# Designing a minibinder against adenylyl-sulfate kinase

Target, adenylyl-sulfate kinase from Alphaproteobacteria: MKKPCEQLLLISGPVGVGKTSVAGAVSSLLQEENVPHTFIDLDALTYTYPRIETDPFNSSLALEILTAMWANCRKRGSKNLVIARVIEKRSDAEAIADAVNIYNPVLCRLTASASTLKERIRMRKAGSNISWQENRSIQLSTAMEKSKIEDFCISTQDRSITDIVMEINQFMTWSR

Starting binder, 64 residues: MTDEEVAEEAARQFREMFRAFPNPGDSGLGARYETVLAQLGEENADVISKAVLAAYEEMEEAQQ

Predicted complex (target, then binder):
């Protein structure tokens, strides 16, 4: 019998690049192929009140919740984990991997041009945070291109989501 | 306040928050921006966001 090898795919990139959409489409592909998996948007695990001094942004809390969610999903037969998250440092990817006890996380960075990122933010966002989202997106895009912590990067520029997902899939050896 | 005065005050507030808790993460950085925005006014959003992000990069670089 081959040893079990659970897989972790981390989909990162600047604000507005399409991390959640691409991760969801990866999940759809895995569903079509009957590959047991779980998709989690990690940002969704930080919305808890009240805040405490030792974890004012709920970063540790989010990892505690992730540990419990994955344990339950594994009991149901899940063998692969797909996570959408802004990841700026390799140590952040390692903290996620440690929380779910998966040895070799695969880190994918999605990219797009500055003008495309701004356009996508303006089309999808309402309210007063447009300046922050645009400025943060460009800052992230520049910083991630300099640091290059990812295992591979995929341009979303002028490409169908199907083509993007198929390219990501080529880098993965999913557990069945 | 002038744009320069807004930028200086935004950076000052951010640096204090960063020193108190240096690892904000993406959501923490946004929350700190919103704290400063609430104090300095929404009309200053572009100036504040740029000042906060510049201070963030400076403080991150200083930790290396």
């Amino acid at each position: 019998m081959k040893k079990p090898c659970e897989q972790l795919l981390l989909i990162s990139g600047p604000v507005g690049v399409g991390k959640t959409s691409v991760a969801g489409a990866v999940s759809s592909l895995l569903q079509e192929e009957n590959v047991p998996h779980t998709f989690i948007d990690l940002d969704a695990l930080t919305y808890t009140y009240p805040r405490i001094e030792t974890d004012p942004f709920n970063s540790s809390l989010a990892l505690e919740i992730l540990t419990a969610m994955w344990a339950n999903c594994r009991k149901r037969g899940s063998k692969n984990l797909v996570i959408a998250r802004v990841i700026e440092k390799r140590s952040d990817a390692e903290a996620i991997a440690d929380a779910v006890n998966i040895y070799n996380p695969v880190l994918c960075r999605l990219t797009a041009s500055a003008s495309t990122l701004k356009e996508r933010i303006r089309m999808r966002k309402a309210g007063s945070n447009i300046s922050w989202q645009e400025n943060r997106s460009i800052q992230l895009s520049t910083a991630m291109e300099k640091s290059k912590i990812e295992d591979f990067c995929i341009s979303t520029q002028d490409r169908s989501i199907t083509d993007i997902v198929m390219e990501i899939n080529q880098f993965m050896t999913w557990s069945r | 306040m002038t744009d320069e005065e807004v930028a200086e005050e935004a950076a000052r507030q951010f640096r204090e928050m960063f020193r108190a808790f240096p690892n904000p993460g993406d959501s923490g950085l946004g929350a700190r921006y919103e704290t400063v925005l609430a104090q300095l006014g929404e009309e200053n959003a572009d100036v504040i966001s740029k000042a906060v992000l510049a201070a963030y990069e400076e403080m991150e670089e200083a930790q290396q």

The site combines a helical stretch of the target, bearing Trp132, Asn135, Arg136 and Gln139, with loops carrying Pro56, Phe57, Glu88 and Lys89. The binder meets it with its second and third helices and the loop before helix 2.

Every structure and binding outcome here comes from a prediction model, not from measurement. Each step alters the current lead, the best design so far, and is compared with it.

## Step 1: F21H, G30K, E57D

Loop residue Phe21 rests on target Pro56 and Phe57, Gly30 in helix 2 grazes target Trp132, and Glu57 in helix 3 hydrogen-bonds to target Gln139. What does replacing all three do?

Prediction: Affinity increases, and this becomes the current lead. His21 lies against target Glu53 and Pro56, Asp57 keeps the hydrogen bond, and Lys30 reaches target Trp132, although binder Ala31 and Val52 lose their contacts. Lysine's long chain may help cover the aromatic ring, but no single replacement can be credited.

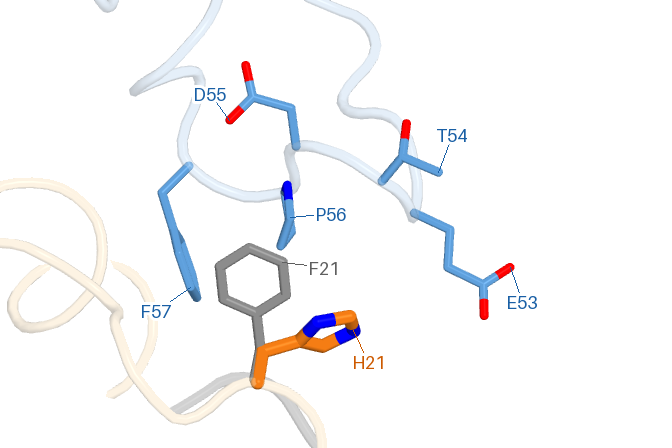
F21H near target Glu53, Pro56 and Phe57, with the old side chain gray, the new one orange and target residues blue. These views use one predicted model apiece and draw its polar contacts as dashes; a bond that most other predictions lack is treated as absent in the text.

## Step 2: D26N

Asp26 in helix 2 touches target Val86 and forms a salt bridge with Arg136, close to the acidic Asp43 and Glu88. Does its charge matter?

Prediction: Affinity holds steady, and Asp26 stays. Asn26 hydrogen-bonds to target Arg136; relief from repulsion may offset the lost salt bridge.

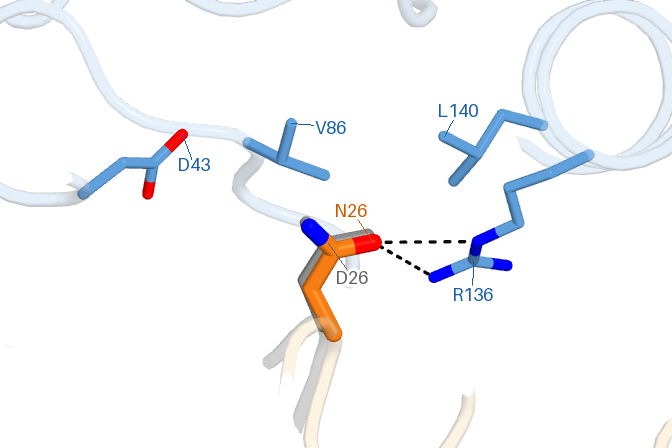
D26N among target Asp43, Val86 and Arg136.

## Step 3: D26L, G28D, K50Y

Asp26 pairs with target Arg136, Gly28 in helix 2 skims target Phe57, and Lys50 in helix 3 leans on target Asn135. How do leucine, aspartate and tyrosine compare?

Prediction: Affinity decreases sharply, with no reliable pose, and the lead stands. Leucine cannot offer the arginine a polar partner, but any of the three could be responsible.

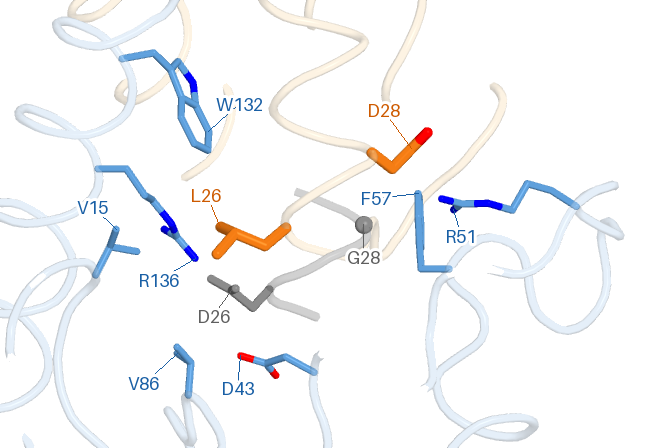
D26L and G28D near target Phe57, Val86 and Arg136.

## Step 4: A45L, D46N, E60D

In helix 3, Ala45 brushes target Ser131, Asp46 hydrogen-bonds to target Asn135, and Glu60 forms a salt bridge with target Lys89. What follows from a larger, a neutral and a shorter side chain?

Prediction: A large decrease in affinity rules this variant out. Without a dependable pose, no contacts are available to explain it.

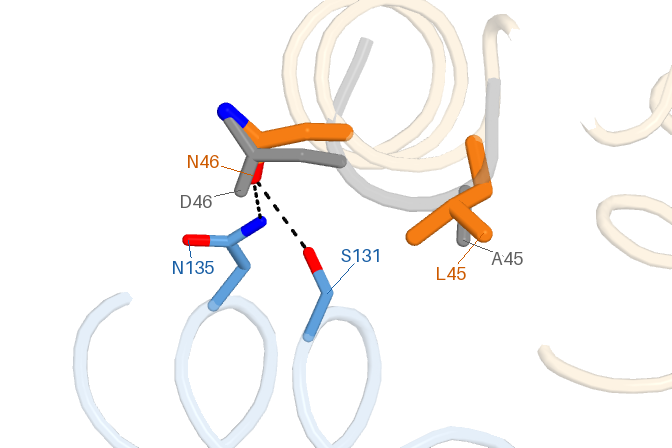
D46N and A45L beside target Ser131 and Asn135.

## Step 5: R32I

Arg32 in helix 2 lies against target Phe57. How does a compact hydrophobic residue fare there?

Prediction: Affinity increases, so Ile32 is carried forward. It keeps the contact, while binder Ser27, Ala31 and Val52 pick up target Thr46, Phe57 and Trp132, respectively. A nonpolar neighbor probably suits the phenyl ring and lets the helix settle.

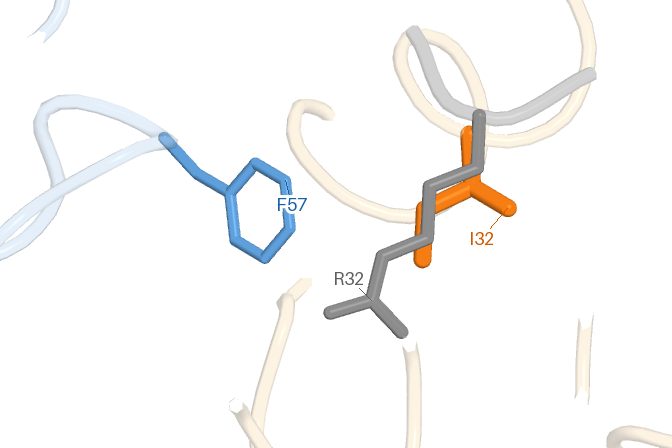
R32I beside target Phe57.

## Step 6: G28N, Y56I, D57N

Gly28 sits at the edge of target Phe57, while Tyr56 and Asp57 in helix 3 hydrogen-bond to target Glu88 and Gln139, respectively. What happens when all three change?

Prediction: Affinity decreases steeply, the pose becomes uncertain, and the lead is kept. Isoleucine lacks tyrosine's hydrogen-bonding hydroxyl, which is one possible cause.

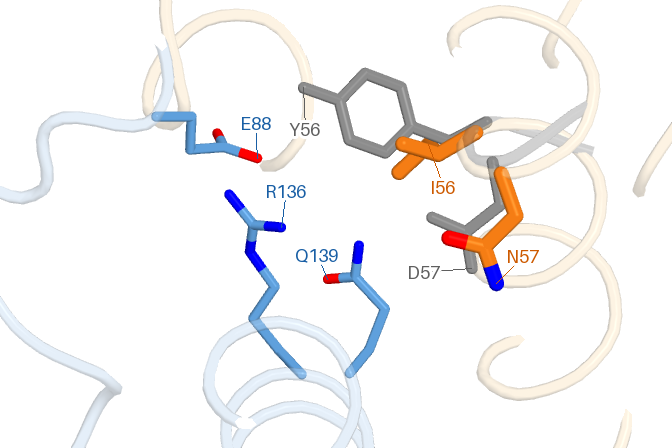
Y56I and D57N laid onto the earlier design's pose, near target Glu88, Arg136 and Gln139.

## Step 7: D26P, E34N, D57A

Asp26 and Asp57 engage target Arg136 and Gln139, and Glu34 in helix 2 only just reaches target Asn129. What if all three acids go?

Prediction: Affinity decreases greatly, no convincing pose emerges, and nothing is retained. Neither the proline nor the alanine side chain can hydrogen-bond, so two polar links are presumably lost together.

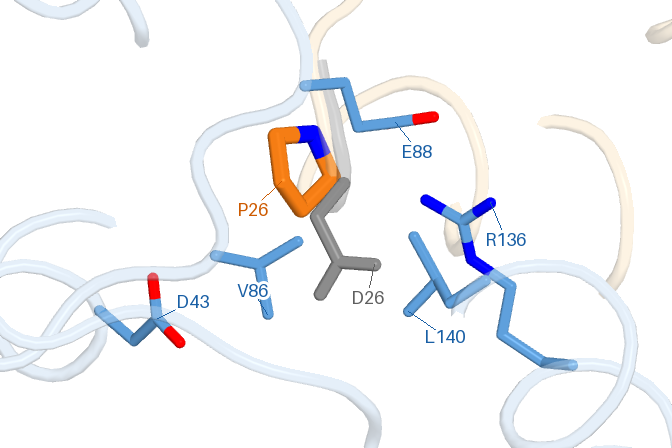
D26P laid onto the earlier design's pose, near target Asp43, Val86 and Arg136.

## Step 8: N23D

Loop residue Asn23 makes glancing contact with target Lys89 and Asp92. What does a negative charge do here?

Prediction: Affinity is essentially unchanged, so Asn23 remains. Asp23 forms a salt bridge with target Lys89 but also approaches Asp92, and the effects may cancel.

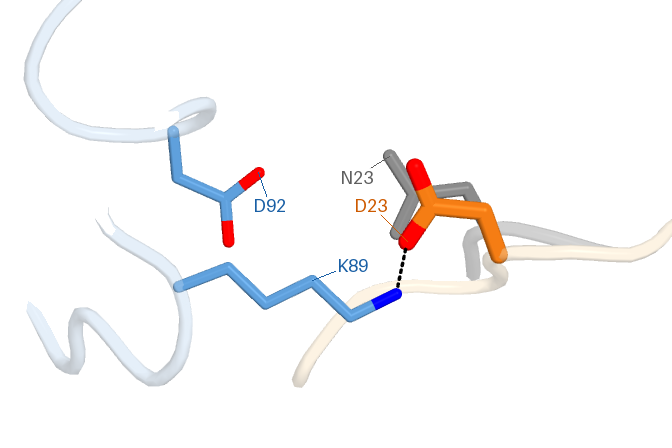
N23D beside target Lys89 and Asp92.

## Step 9: G28E

Gly28 has only a faint contact with target Phe57. What does glutamate bring?

Prediction: The result is a large decrease in affinity, and glycine stays. Glu28 does pack against target Phe57, so added contact is not enough. The position may have little room or dislike polar groups, which would also fit the aspartate and asparagine variants.

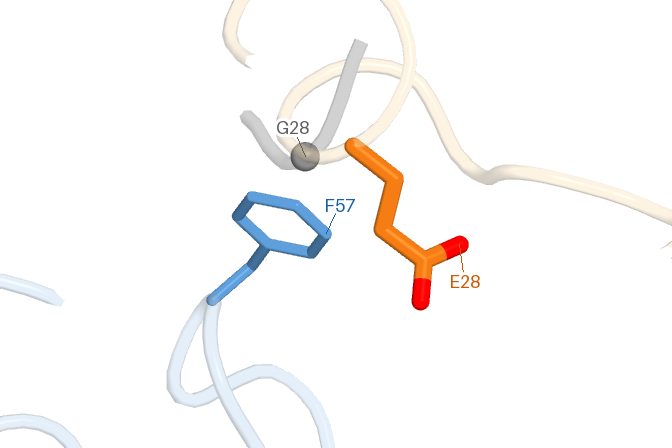
G28E beside target Phe57.

## Step 10: G28D, Y33Q, E61Q

Gly28 borders target Phe57, Tyr33 in helix 2 rests on target Trp132, and Glu61 in helix 3 pairs with target Lys146. How does this trio fare?

Prediction: Affinity decreases heavily, leaving the lead in place. Asp28 meets target Phe57 and hydrogen-bonds to Ser59, and Gln33 still touches target Trp132. However, Gln61 has no stable partner, and binder Pro24, Leu29 and Val52 each lose a contact. Step 9 makes position 28 a suspect.

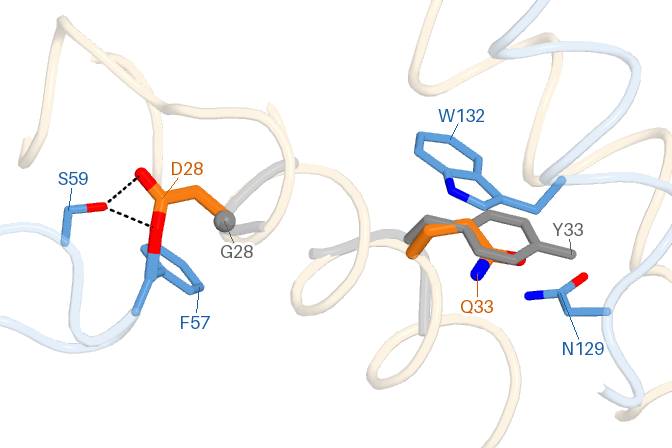
Y33Q and G28D near target Phe57, Ser59 and Trp132.

## Step 11: L29S, A31K, K50E

In helix 2, Leu29 spans target Trp132 and Arg136, and Ala31 touches target Phe57. Lys50 lies along target Asn135. What comes of serine, lysine and glutamate?

Prediction: Affinity decreases by a wide margin, and the variant is dropped. Lys31 keeps its contact, but Ser29 no longer reaches target Arg136, and Glu50 scarcely meets target Asn135. Binder Asp46 switches from target Asn135 to Ser131. Thinner packing along the target helix may be the cost.

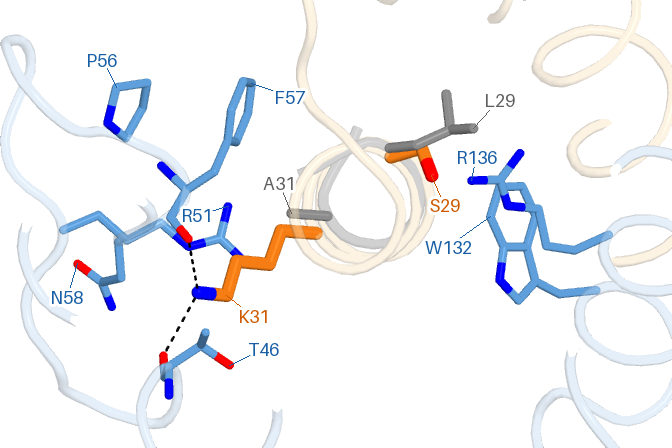
A31K and L29S near target Phe57, Trp132 and Arg136.

## Step 12: S27E, G28E, Q63R

Ser27 in helix 2 touches target Thr46, Gly28 grazes target Phe57, and Gln63 in helix 3 skirts target Lys89. What do three new charges do?

Prediction: Affinity again decreases sharply, and the lead stands. Glu27 finds no steady partner, Glu28 presses on target Phe57, and Arg63 puts positive charge near target Lys89. Judging from step 9, G28E alone could account for the loss.

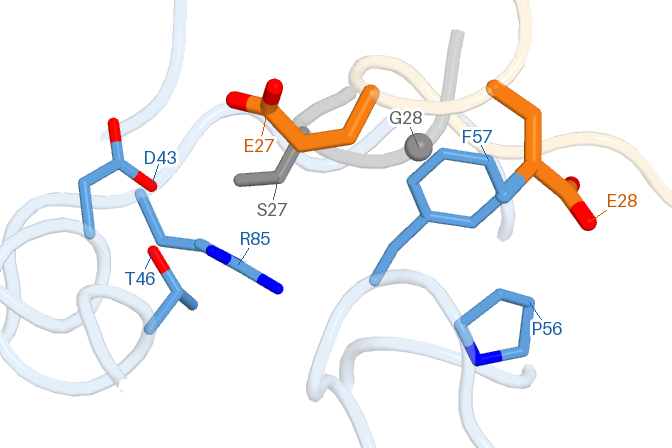
S27E and G28E near target Asp43, Thr46 and Phe57.

## Step 13: L53I

Leu53 in helix 3 nestles among target Trp132, Asn135, Arg136 and Gln139. Is its isomer equivalent?

Prediction: Affinity decreases, so leucine stays. Ile53 touches the same residues, but binder Ser27 and Tyr56 lose their packing on target Thr46 and Glu88. Branching nearer the backbone may shift how the binder sits.

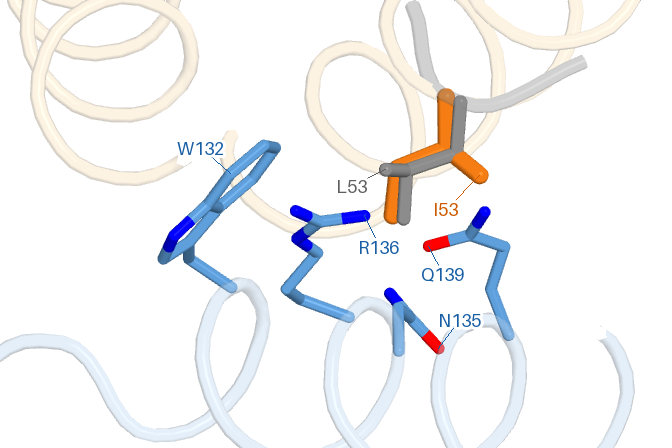
L53I among target Trp132, Asn135, Arg136 and Gln139.

## Step 14: P24Q, D46E, S49L

Loop residue Pro24 rests on target Phe57. In helix 3, Asp46 and Ser49 hydrogen-bond to target Asn135, with Ser49 also touching target Trp132. What do larger side chains do?

Prediction: Affinity decreases severely, with no trustworthy pose, and the lead is unchanged. Leucine gives up serine's hydrogen bond and may crowd the tryptophan, though its effect is not isolated.

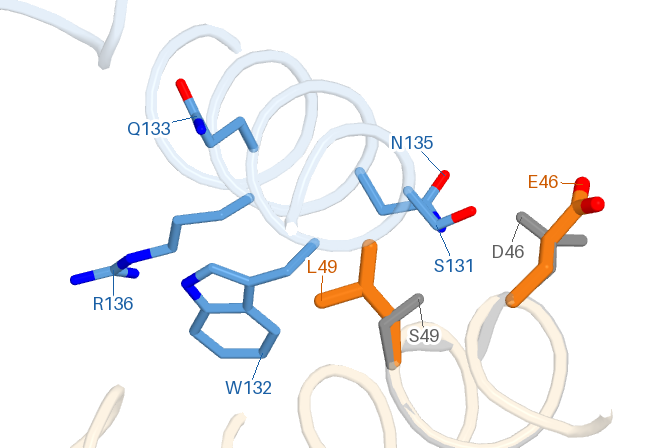
S49L and D46E laid onto the earlier design's pose, near target Trp132 and Asn135.

## Step 15: E60M

Glu60 forms a salt bridge with target Lys89. Can an uncharged residue stand in?

Prediction: Affinity stays about level, and the lead keeps Glu60. Met60 packs against the lysine, apparently making up for the charge pair.

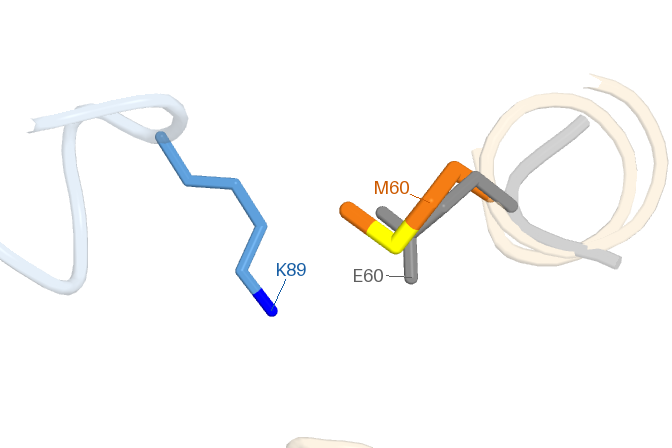
E60M beside target Lys89.

## Step 16: P24R, L29I, E60R

Pro24 contacts target Phe57, Leu29 bridges target Trp132 and Arg136, and Glu60 pairs with target Lys89. How do two arginines and an isoleucine perform?

Prediction: A steep decrease in affinity leaves the lead as it is. Arg24 hardly reaches target Phe57, binder His21 loses that ring, and Ile29 retains only target Trp132. Arg60 pairs with target Glu88 but nears Arg136. Looser packing and repulsion may both contribute.

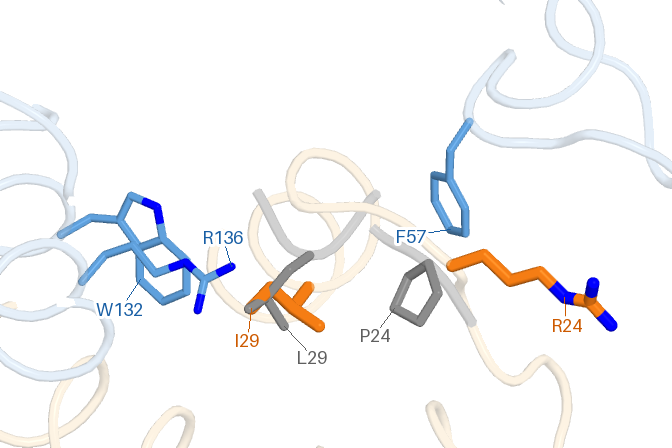
L29I and P24R near target Phe57, Trp132 and Arg136.

## Step 17: A31I, S49H, E60Y

Ala31 touches target Phe57, Ser49 meets target Trp132 and Asn135, and Glu60 faces target Lys89. What does extra bulk achieve?

Prediction: Affinity decreases greatly, and none of these is kept. Ile31 adds target Arg51, His49 adds target Ser131, and Tyr60 hydrogen-bonds to the backbone of target Glu88. Yet binder Lys30 leaves target Trp132, and binder Asp46 loses its bond to target Asn135. The larger groups may displace useful contacts.

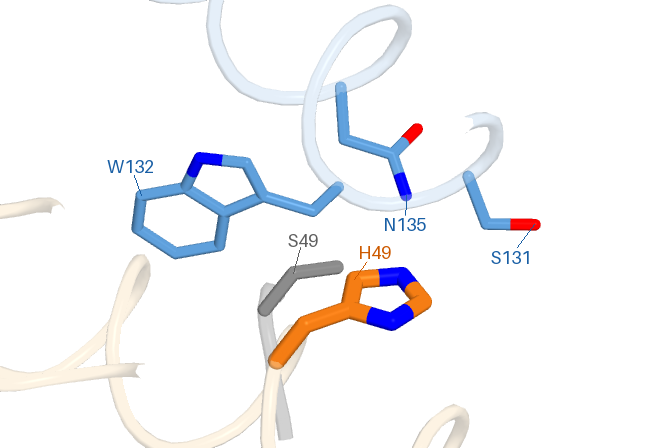
S49H beside target Ser131, Trp132 and Asn135.

## Step 18: I32M, V52I, E60M

Ile32 lies on target Phe57, Val52 in helix 3 touches target Trp132, and Glu60 pairs with target Lys89. What do these hydrophobic replacements yield?

Prediction: Affinity increases, and all three enter the lead. Met32 and Met60 pack on target Phe57 and Lys89, while Ile52 only grazes target Trp132. E60M alone made little difference, which points to position 32, position 52 or the combination. The contacts do not explain the gain.

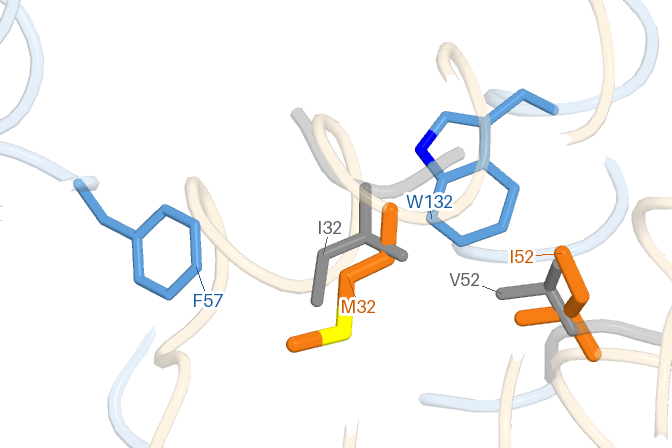
I32M and V52I near target Phe57 and Trp132.

## The best design

The step 18 design is the best overall, with a confidently modelled interface and much higher predicted affinity than the start. It carries F21H, G30K, R32M, V52I, E57D and E60M.

Final sequence: MTDEEVAEEAARQFREMFRAHPNPGDSGLKAMYETVLAQLGEENADVISKAILAAYDEMMEAQQ

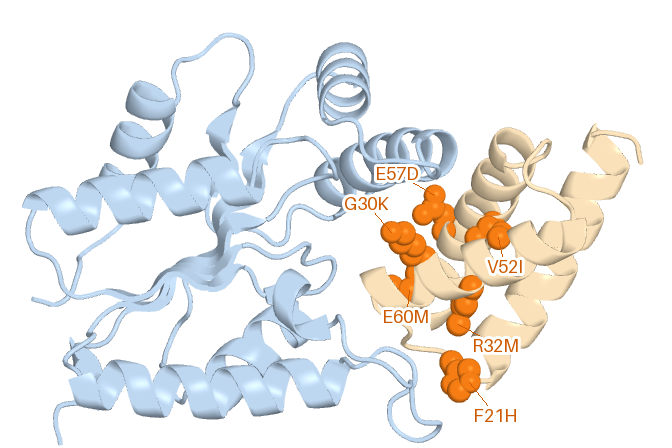
The whole final complex, with the target pale blue, the binder pale orange and side chains that differ from the start as orange spheres.

## What this target wants

The predictions favor close packing around two target aromatics. Phe57 is covered by binder His21, Pro24, Ala31 and a hydrophobic residue at position 32. Trp132 is surrounded by binder Leu29, Lys30, Tyr33, Ser49 and Leu53, and leucine suits position 53 better than isoleucine.

Polar links complete the modelled interface. Binder Asp46 and Ser49 hydrogen-bond to target Asn135, Tyr56 to target Glu88, and Asp57 to target Gln139, while Glu61 pairs with target Lys146. Binder position 26 accepts aspartate or asparagine opposite target Arg136. Near target Lys89, position 60 takes glutamate or methionine, and an extra salt bridge from position 23 brings no predicted gain.

Above all, the predictions favor keeping binder Gly28, since every variant that replaces it fares much worse. They also argue against enlarging Ser49 or Ala31 and against replacing Pro24 or Leu29, although that evidence comes only from combined replacements.